# Substitutions in an antibody Fv modelled against a Caballeronia histidine kinase

The target was the PAS/PAC sensor hybrid histidine kinase from Caballeronia, possibly a single domain of it.

Target sequence: MVRVLVVDDEPAIADSLSIILKDAGYEVASAADGRSALAMATEWRPDIILSDLTMPRMGGEELLRRLKRTHALAHVPMIAMSALAPRAGLGFAGFLQKPFSILAMLKLIKKTAS

Starting Fv, with the heavy chain (HC) and light chain (LC) each numbered sequentially: VH: QVQLQESGPGLVKPSETLSLTCTVSGGYIFYYYLSWVRQPPGKGLEWIGYILGSTLTNYNPSLKSRLTISVDMSKSQFSLTLSSATAADTAVYYCAREGDDLPAQVFAYWGQGTLVTVSS VL: DIVMTQSPLSLPVTPGEPASISCRSSQSLLDDFGDNLLAWYLQKPGQSPQLLIYLASNRLSGVPDRFSGSGSGTDFTLKISRVEAEDVGVYYCMQSLQLPYTFGQGTRLEIK

All structures were computer models, and every effect on binding was predicted from them rather than measured.

## CDR-H1 and its surroundings

HC Tyr31Asp/Asn58Ile appeared to improve predicted binding. HC Tyr31, in CDR-H1, had rested against target Arg35, Ser36 and Ala39. The aspartate kept the packing and the backbone hydrogen bond with Arg35, gave up the other contacts, and formed a salt bridge with target Arg57. In CDR-H2, HC Asn58 had only grazed target His71, whereas isoleucine packed against it. An acid is a plausible partner for neighbouring arginines, but this mutant could not separate the two effects. It became the best design so far.

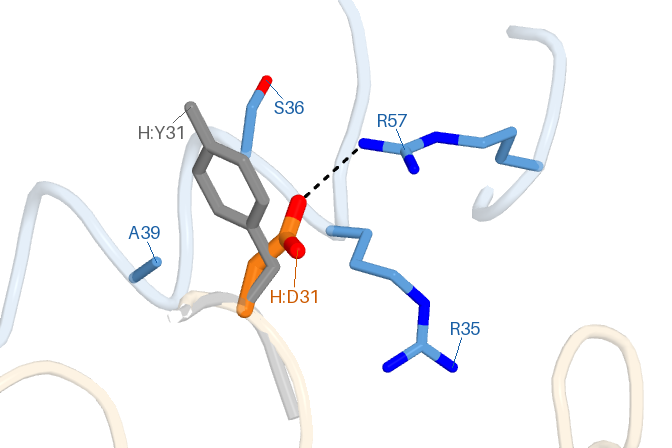
HC Tyr31Asp is shown with target Arg35, Ser36, Ala39 and Arg57, with the old side chain in gray, the new one in orange and target residues in blue. Here and below, any dashes link polar atoms that lie close in one sampled model; a bond that most other predictions lack is treated as absent in the text.

Following HC Tyr28Phe/Asp31Glu, the binder was predicted to hold the target more tightly. Neither aromatic residue at HC position 28 made a lasting contact. Glutamate, one methylene longer than aspartate, preserved the interactions with target Arg35 and Arg57, and added packing on Ala39 and a hydrogen bond to Ser36. That extra reach was the more visible explanation, although it was not tested alone. Both substitutions were carried forward.

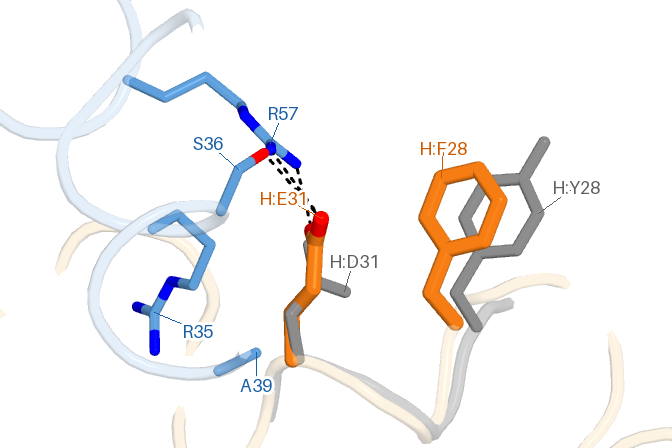
HC Asp31Glu and Tyr28Phe are shown with target Arg35, Ser36, Ala39 and Arg57.

## CDR-L1 and CDR-H2

The models suggested that LC Phe33Tyr/Asp35Gln weakened binding. In CDR-L1, LC Phe33 had lain against target Leu64, Arg65 and Leu90. Tyrosine added a hydrogen bond to the Leu90 backbone but lost Leu64. LC Asp35 had brushed target Arg65, and the glutamine hydrogen-bonded to Arg69 instead. These new bonds may not have repaid the loss of hydrophobic contact and of a negative charge near the arginines. The mutant was discarded.

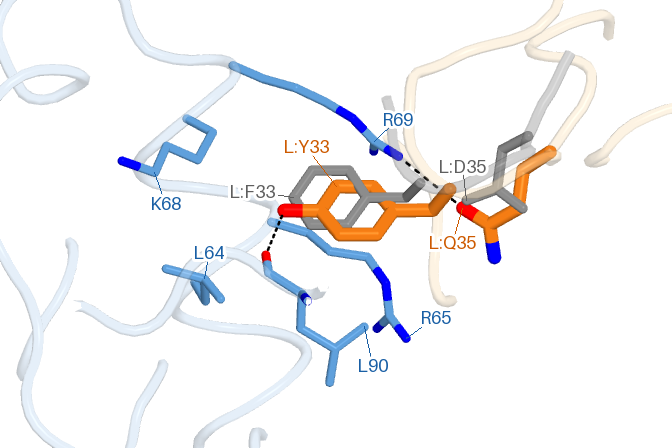
LC Phe33Tyr and Asp35Gln are shown with target Leu64, Arg65, Lys68, Arg69 and Leu90.

The next mutant, HC Leu52Tyr with LC Asp31Ser, greatly worsened predicted binding and was dropped. HC Leu52 had fitted against target Leu38 and Thr42, while LC Asp31 had no stable contact in the best design so far. The mutant could not be placed reliably on the target, so its contacts were unknown. A bulky phenol may have crowded a site suited to leucine, although the lost LC charge could also have mattered.

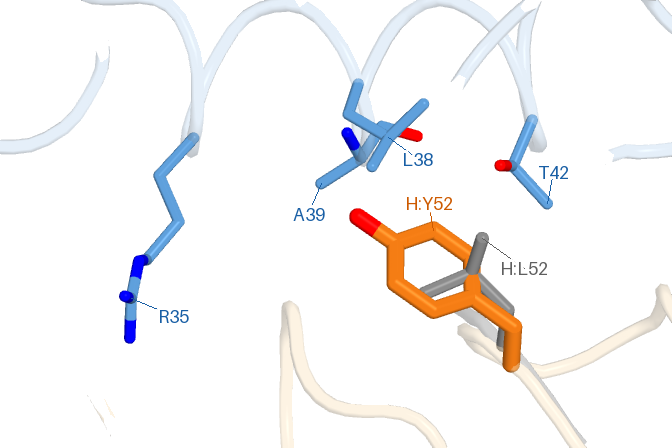
HC Leu52Tyr is shown with target Arg35, Leu38, Ala39 and Thr42.

HC Ile58Asn appeared to have essentially no effect on predicted binding. It restored the original residue, and in this background neither side chain touched the target consistently. Nearby, HC Thr55 lost hydrogen bonds to target Thr42 and Glu43 without evident cost. This result suggested that the first mutant had owed more to HC position 31 than to position 58. Isoleucine was retained.

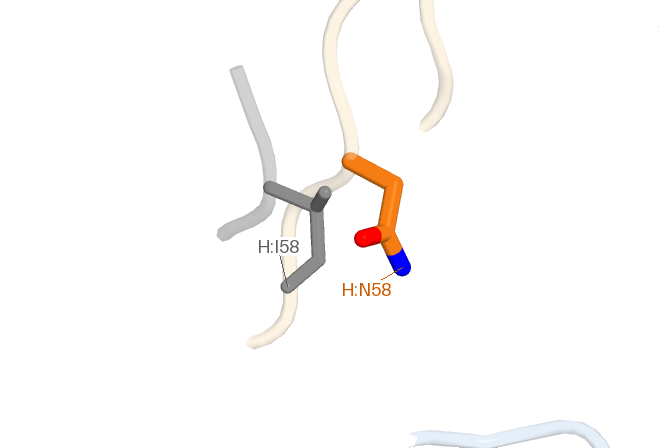
HC Ile58Asn is shown, with no target residue near enough to be drawn.

## CDR-H3 and the neighbouring loops

Following HC Phe107Ile, the binder was expected to bind far more tightly. Neither side chain at this CDR-H3 position made steady contact with the target, so the effect was presumably indirect. Elsewhere, the HC Ala104 backbone gained a hydrogen bond to target Glu62, HC Leu56 packed on target Leu73, and LC Tyr101 hydrogen-bonded to target Arg69. Some hydrogen bonds from HC Glu31 and Thr55 disappeared. The smaller, branched side chain may have let CDR-H3 and the adjoining loops settle differently. This mutant became the best design so far.

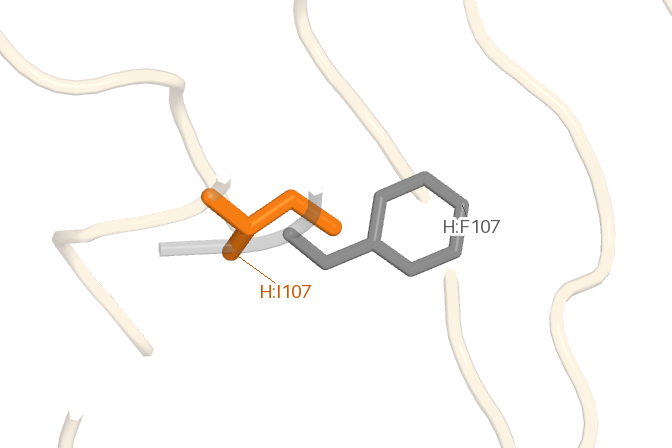
HC Phe107Ile is shown, with no target residue within drawing range.

HC Tyr32Glu/Gln105Asp was computed to weaken binding severely. HC Tyr32 had packed on target Arg35, and glutamate kept that contact while adding a salt bridge. HC Gln105 had scarcely reached target Arg66 and Arg69, whereas aspartate formed salt bridges with both. Meanwhile, HC Glu31 regained its hydrogen bond to target Ser36 but lost its backbone bond to Arg35, and HC Leu56 left target Leu73. The contacts did not readily explain so large a decline; the cost of stripping water from added charges may have contributed. Neither substitution was kept.

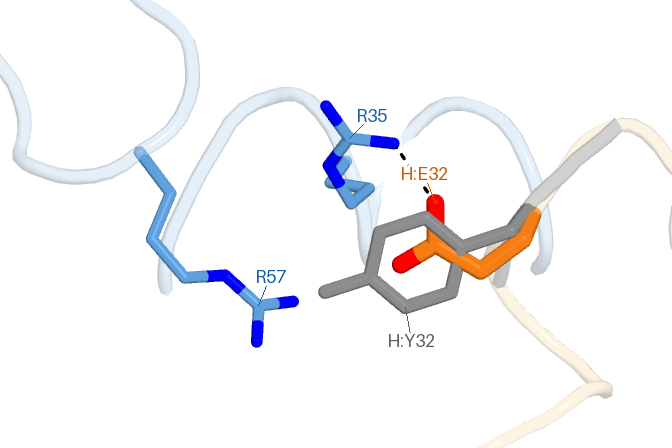
HC Tyr32Glu is shown with target Arg35 and Arg57.

Next came HC Pro103Ala with LC Asp31Ile, which sharply lowered predicted affinity. HC Pro103 had made only glancing contact with target Glu62, Arg65 and Arg66, but proline restricts the backbone and may have shaped CDR-H3. LC Asp31 by now formed a salt bridge with target Arg65, which isoleucine could not make. No dependable model of the complex emerged, and either change could have been responsible. The mutant was set aside.

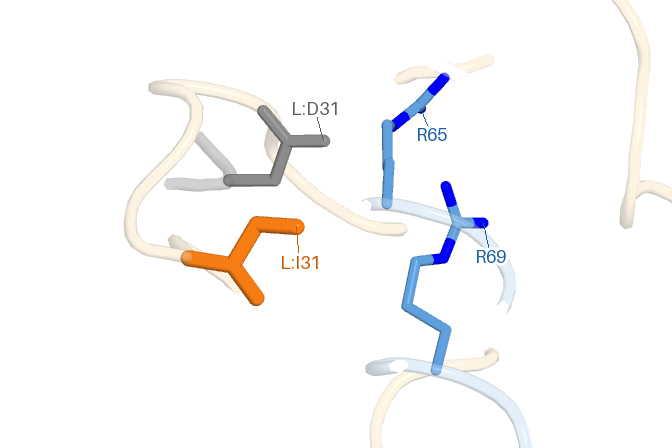
LC Asp31Ile is shown with target Arg65 and Arg69.

HC Glu98Gly/Pro103Gly appeared to impair predicted binding greatly. HC Glu98 had bridged target Arg35 and Arg66, and glycine removed its carboxylate entirely. Replacing the lightly contacting HC Pro103 with glycine probably loosened CDR-H3 further. The bound position was again too uncertain to show new contacts, and the best design so far stood.

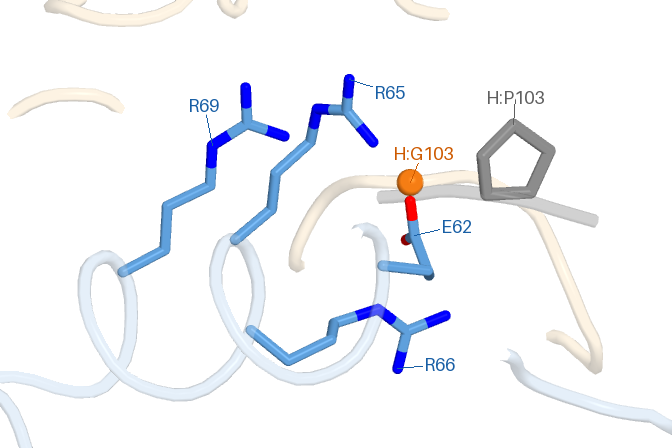
HC Pro103Gly is shown with target Glu62, Arg65, Arg66 and Arg69.

## Contacts across both chains

Following HC Leu52Phe with LC Tyr101Arg, the binder was predicted to bind much less tightly. The phenylalanine kept the leucine's contacts with target Leu38 and Thr42 and added Ala39. However, HC Phe30, Glu31 and Tyr33 lost packing on target Glu43, Ala39 and Arg66, respectively, as though the ring had displaced CDR-H1. In CDR-L3, arginine abolished the hydrogen bond from LC Tyr101 to target Arg69 and brought a positive charge toward a basic surface. The blame could not be divided, and both substitutions were rejected.

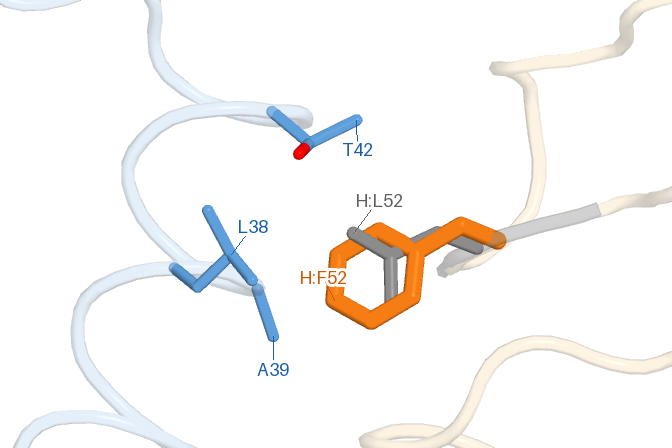
HC Leu52Phe is shown with target Leu38, Ala39 and Thr42.

The calculations indicated that HC Glu98Asp with LC Phe33Ile weakened binding greatly. The shorter acid still bridged target Arg35 and Arg66. LC Phe33, however, had spread across target Glu61, Leu64, Arg65, Lys68 and Leu90, with a backbone hydrogen bond to Arg87, and isoleucine retained only Arg65. The salt bridge from LC Asp31 and the contacts gained earlier by HC Leu56 and Ala104 were also lost, although HC Thr55 recovered its hydrogen bonds. Loss of the broad aromatic face seemed the likelier cause, though it was not isolated. The mutant was not kept.

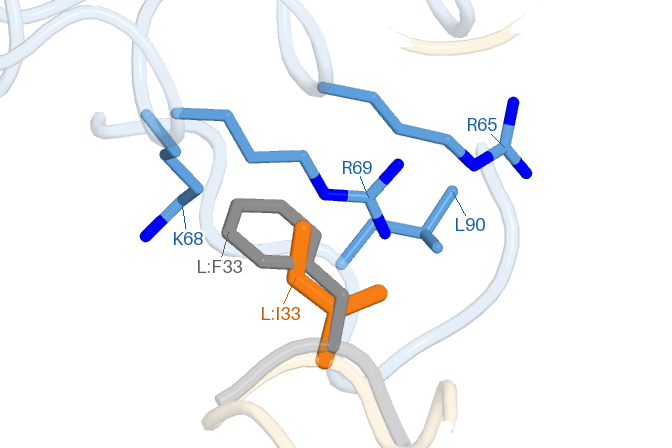
LC Phe33Ile is shown with target Arg65, Lys68, Arg69 and Leu90, with the old binder laid onto the new pose.

Another mutant, HC Ser54Pro with LC Leu97Tyr, left predicted binding about the same. HC Ser54 had hydrogen-bonded to target Glu43 through both backbone and side chain. Proline, which can donate neither bond, packed on Glu43 instead, while HC Thr55 took up hydrogen bonding to it, perhaps in compensation. LC position 97 bound target Arg69 through its backbone, which tyrosine did equally well. The best design so far was unchanged.

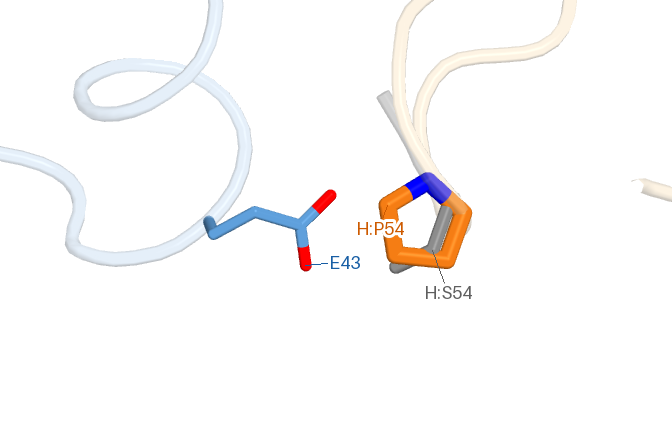
HC Ser54Pro is shown with target Glu43.

HC Tyr33Glu/Pro103Asp appeared to cause a large loss of predicted affinity. HC Tyr33 had packed on target Leu38 and Arg66, and glutamate exchanged this packing for a salt bridge with Arg66. Aspartate at HC position 103 sat near target Glu62, where like charges would repel. HC Leu56 also lost target Thr70 and Leu73, and the HC Leu102 backbone lost its bond to target Arg66. New LC contacts with target Arg69 apparently did not compensate, and the mutant was discarded.

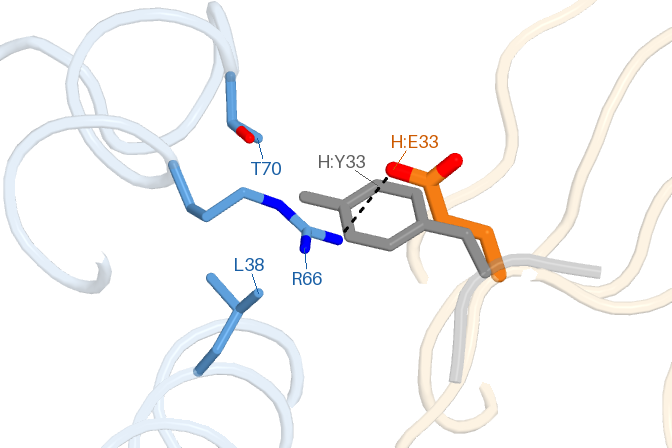
HC Tyr33Glu is shown with target Leu38, Arg66 and Thr70.

Following LC Leu97Phe, the binder was expected to bind about as tightly as the best design so far. The backbone hydrogen bond to target Arg69 persisted, as it had with tyrosine, which suggested that the side chain mattered little. LC Leu37 gained packing on Arg69, while LC Tyr101 lost its hydrogen bond to it. Leucine was retained.

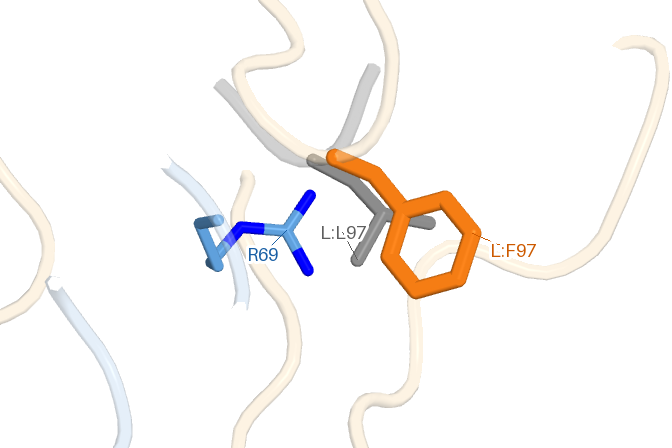
LC Leu97Phe is shown with target Arg69.

## The interface as a whole

The best design overall carried HC Tyr28Phe/Tyr31Glu/Asn58Ile/Phe107Ile and the original LC. Its interface was modelled with confidence, and its predicted binding was far better than that of the starting Fv.

Its sequences were: VH: QVQLQESGPGLVKPSETLSLTCTVSGGFIFEYYLSWVRQPPGKGLEWIGYILGSTLTIYNPSLKSRLTISVDMSKSQFSLTLSSATAADTAVYYCAREGDDLPAQVIAYWGQGTLVTVSS VL: DIVMTQSPLSLPVTPGEPASISCRSSQSLLDDFGDNLLAWYLQKPGQSPQLLIYLASNRLSGVPDRFSGSGSGTDFTLKISRVEAEDVGVYYCMQSLQLPYTFGQGTRLEIK

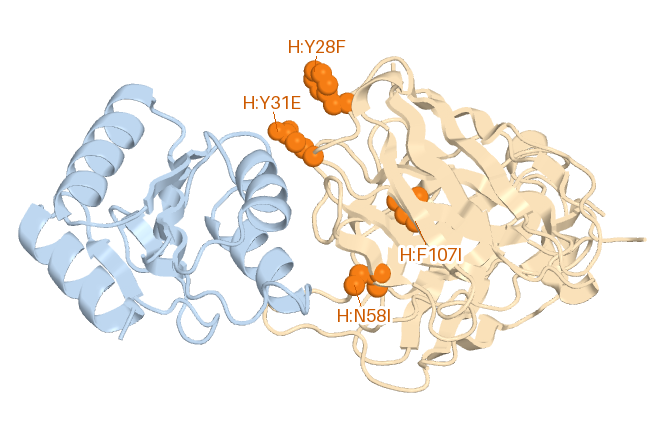
The whole final complex is shown with the target in pale blue, the binder in pale orange and the side chains that differ from the start as orange spheres.

The predictions favored well-placed acids against this arginine-rich surface: HC Glu31 by target Arg57, HC Glu98 between target Arg35 and Arg66, and LC Asp31, Asp32 and Asp35 by target Arg65 and Lys68. They also favored packing groups, namely HC Tyr32 on target Arg35, HC Tyr33 and Leu52 on target Leu38, and LC Phe33 across target Leu64, Arg65 and Leu90. Away from direct contact, isoleucine was strongly preferred to phenylalanine at HC position 107. HC positions 54 and 58 and LC position 97 tolerated the alternatives tried.

The models argued against exchanging the CDR-H1 tyrosines at HC positions 32 and 33 for acids, putting a ring at HC position 52, or replacing HC Pro103 or LC Phe33. They also disfavored an acid beside target Glu62 or a base near target Arg69. These cautions all came from paired substitutions, so the individual costs remained uncertain. Overall, the predictions favored charge complementarity where it preserved packing and loop shape.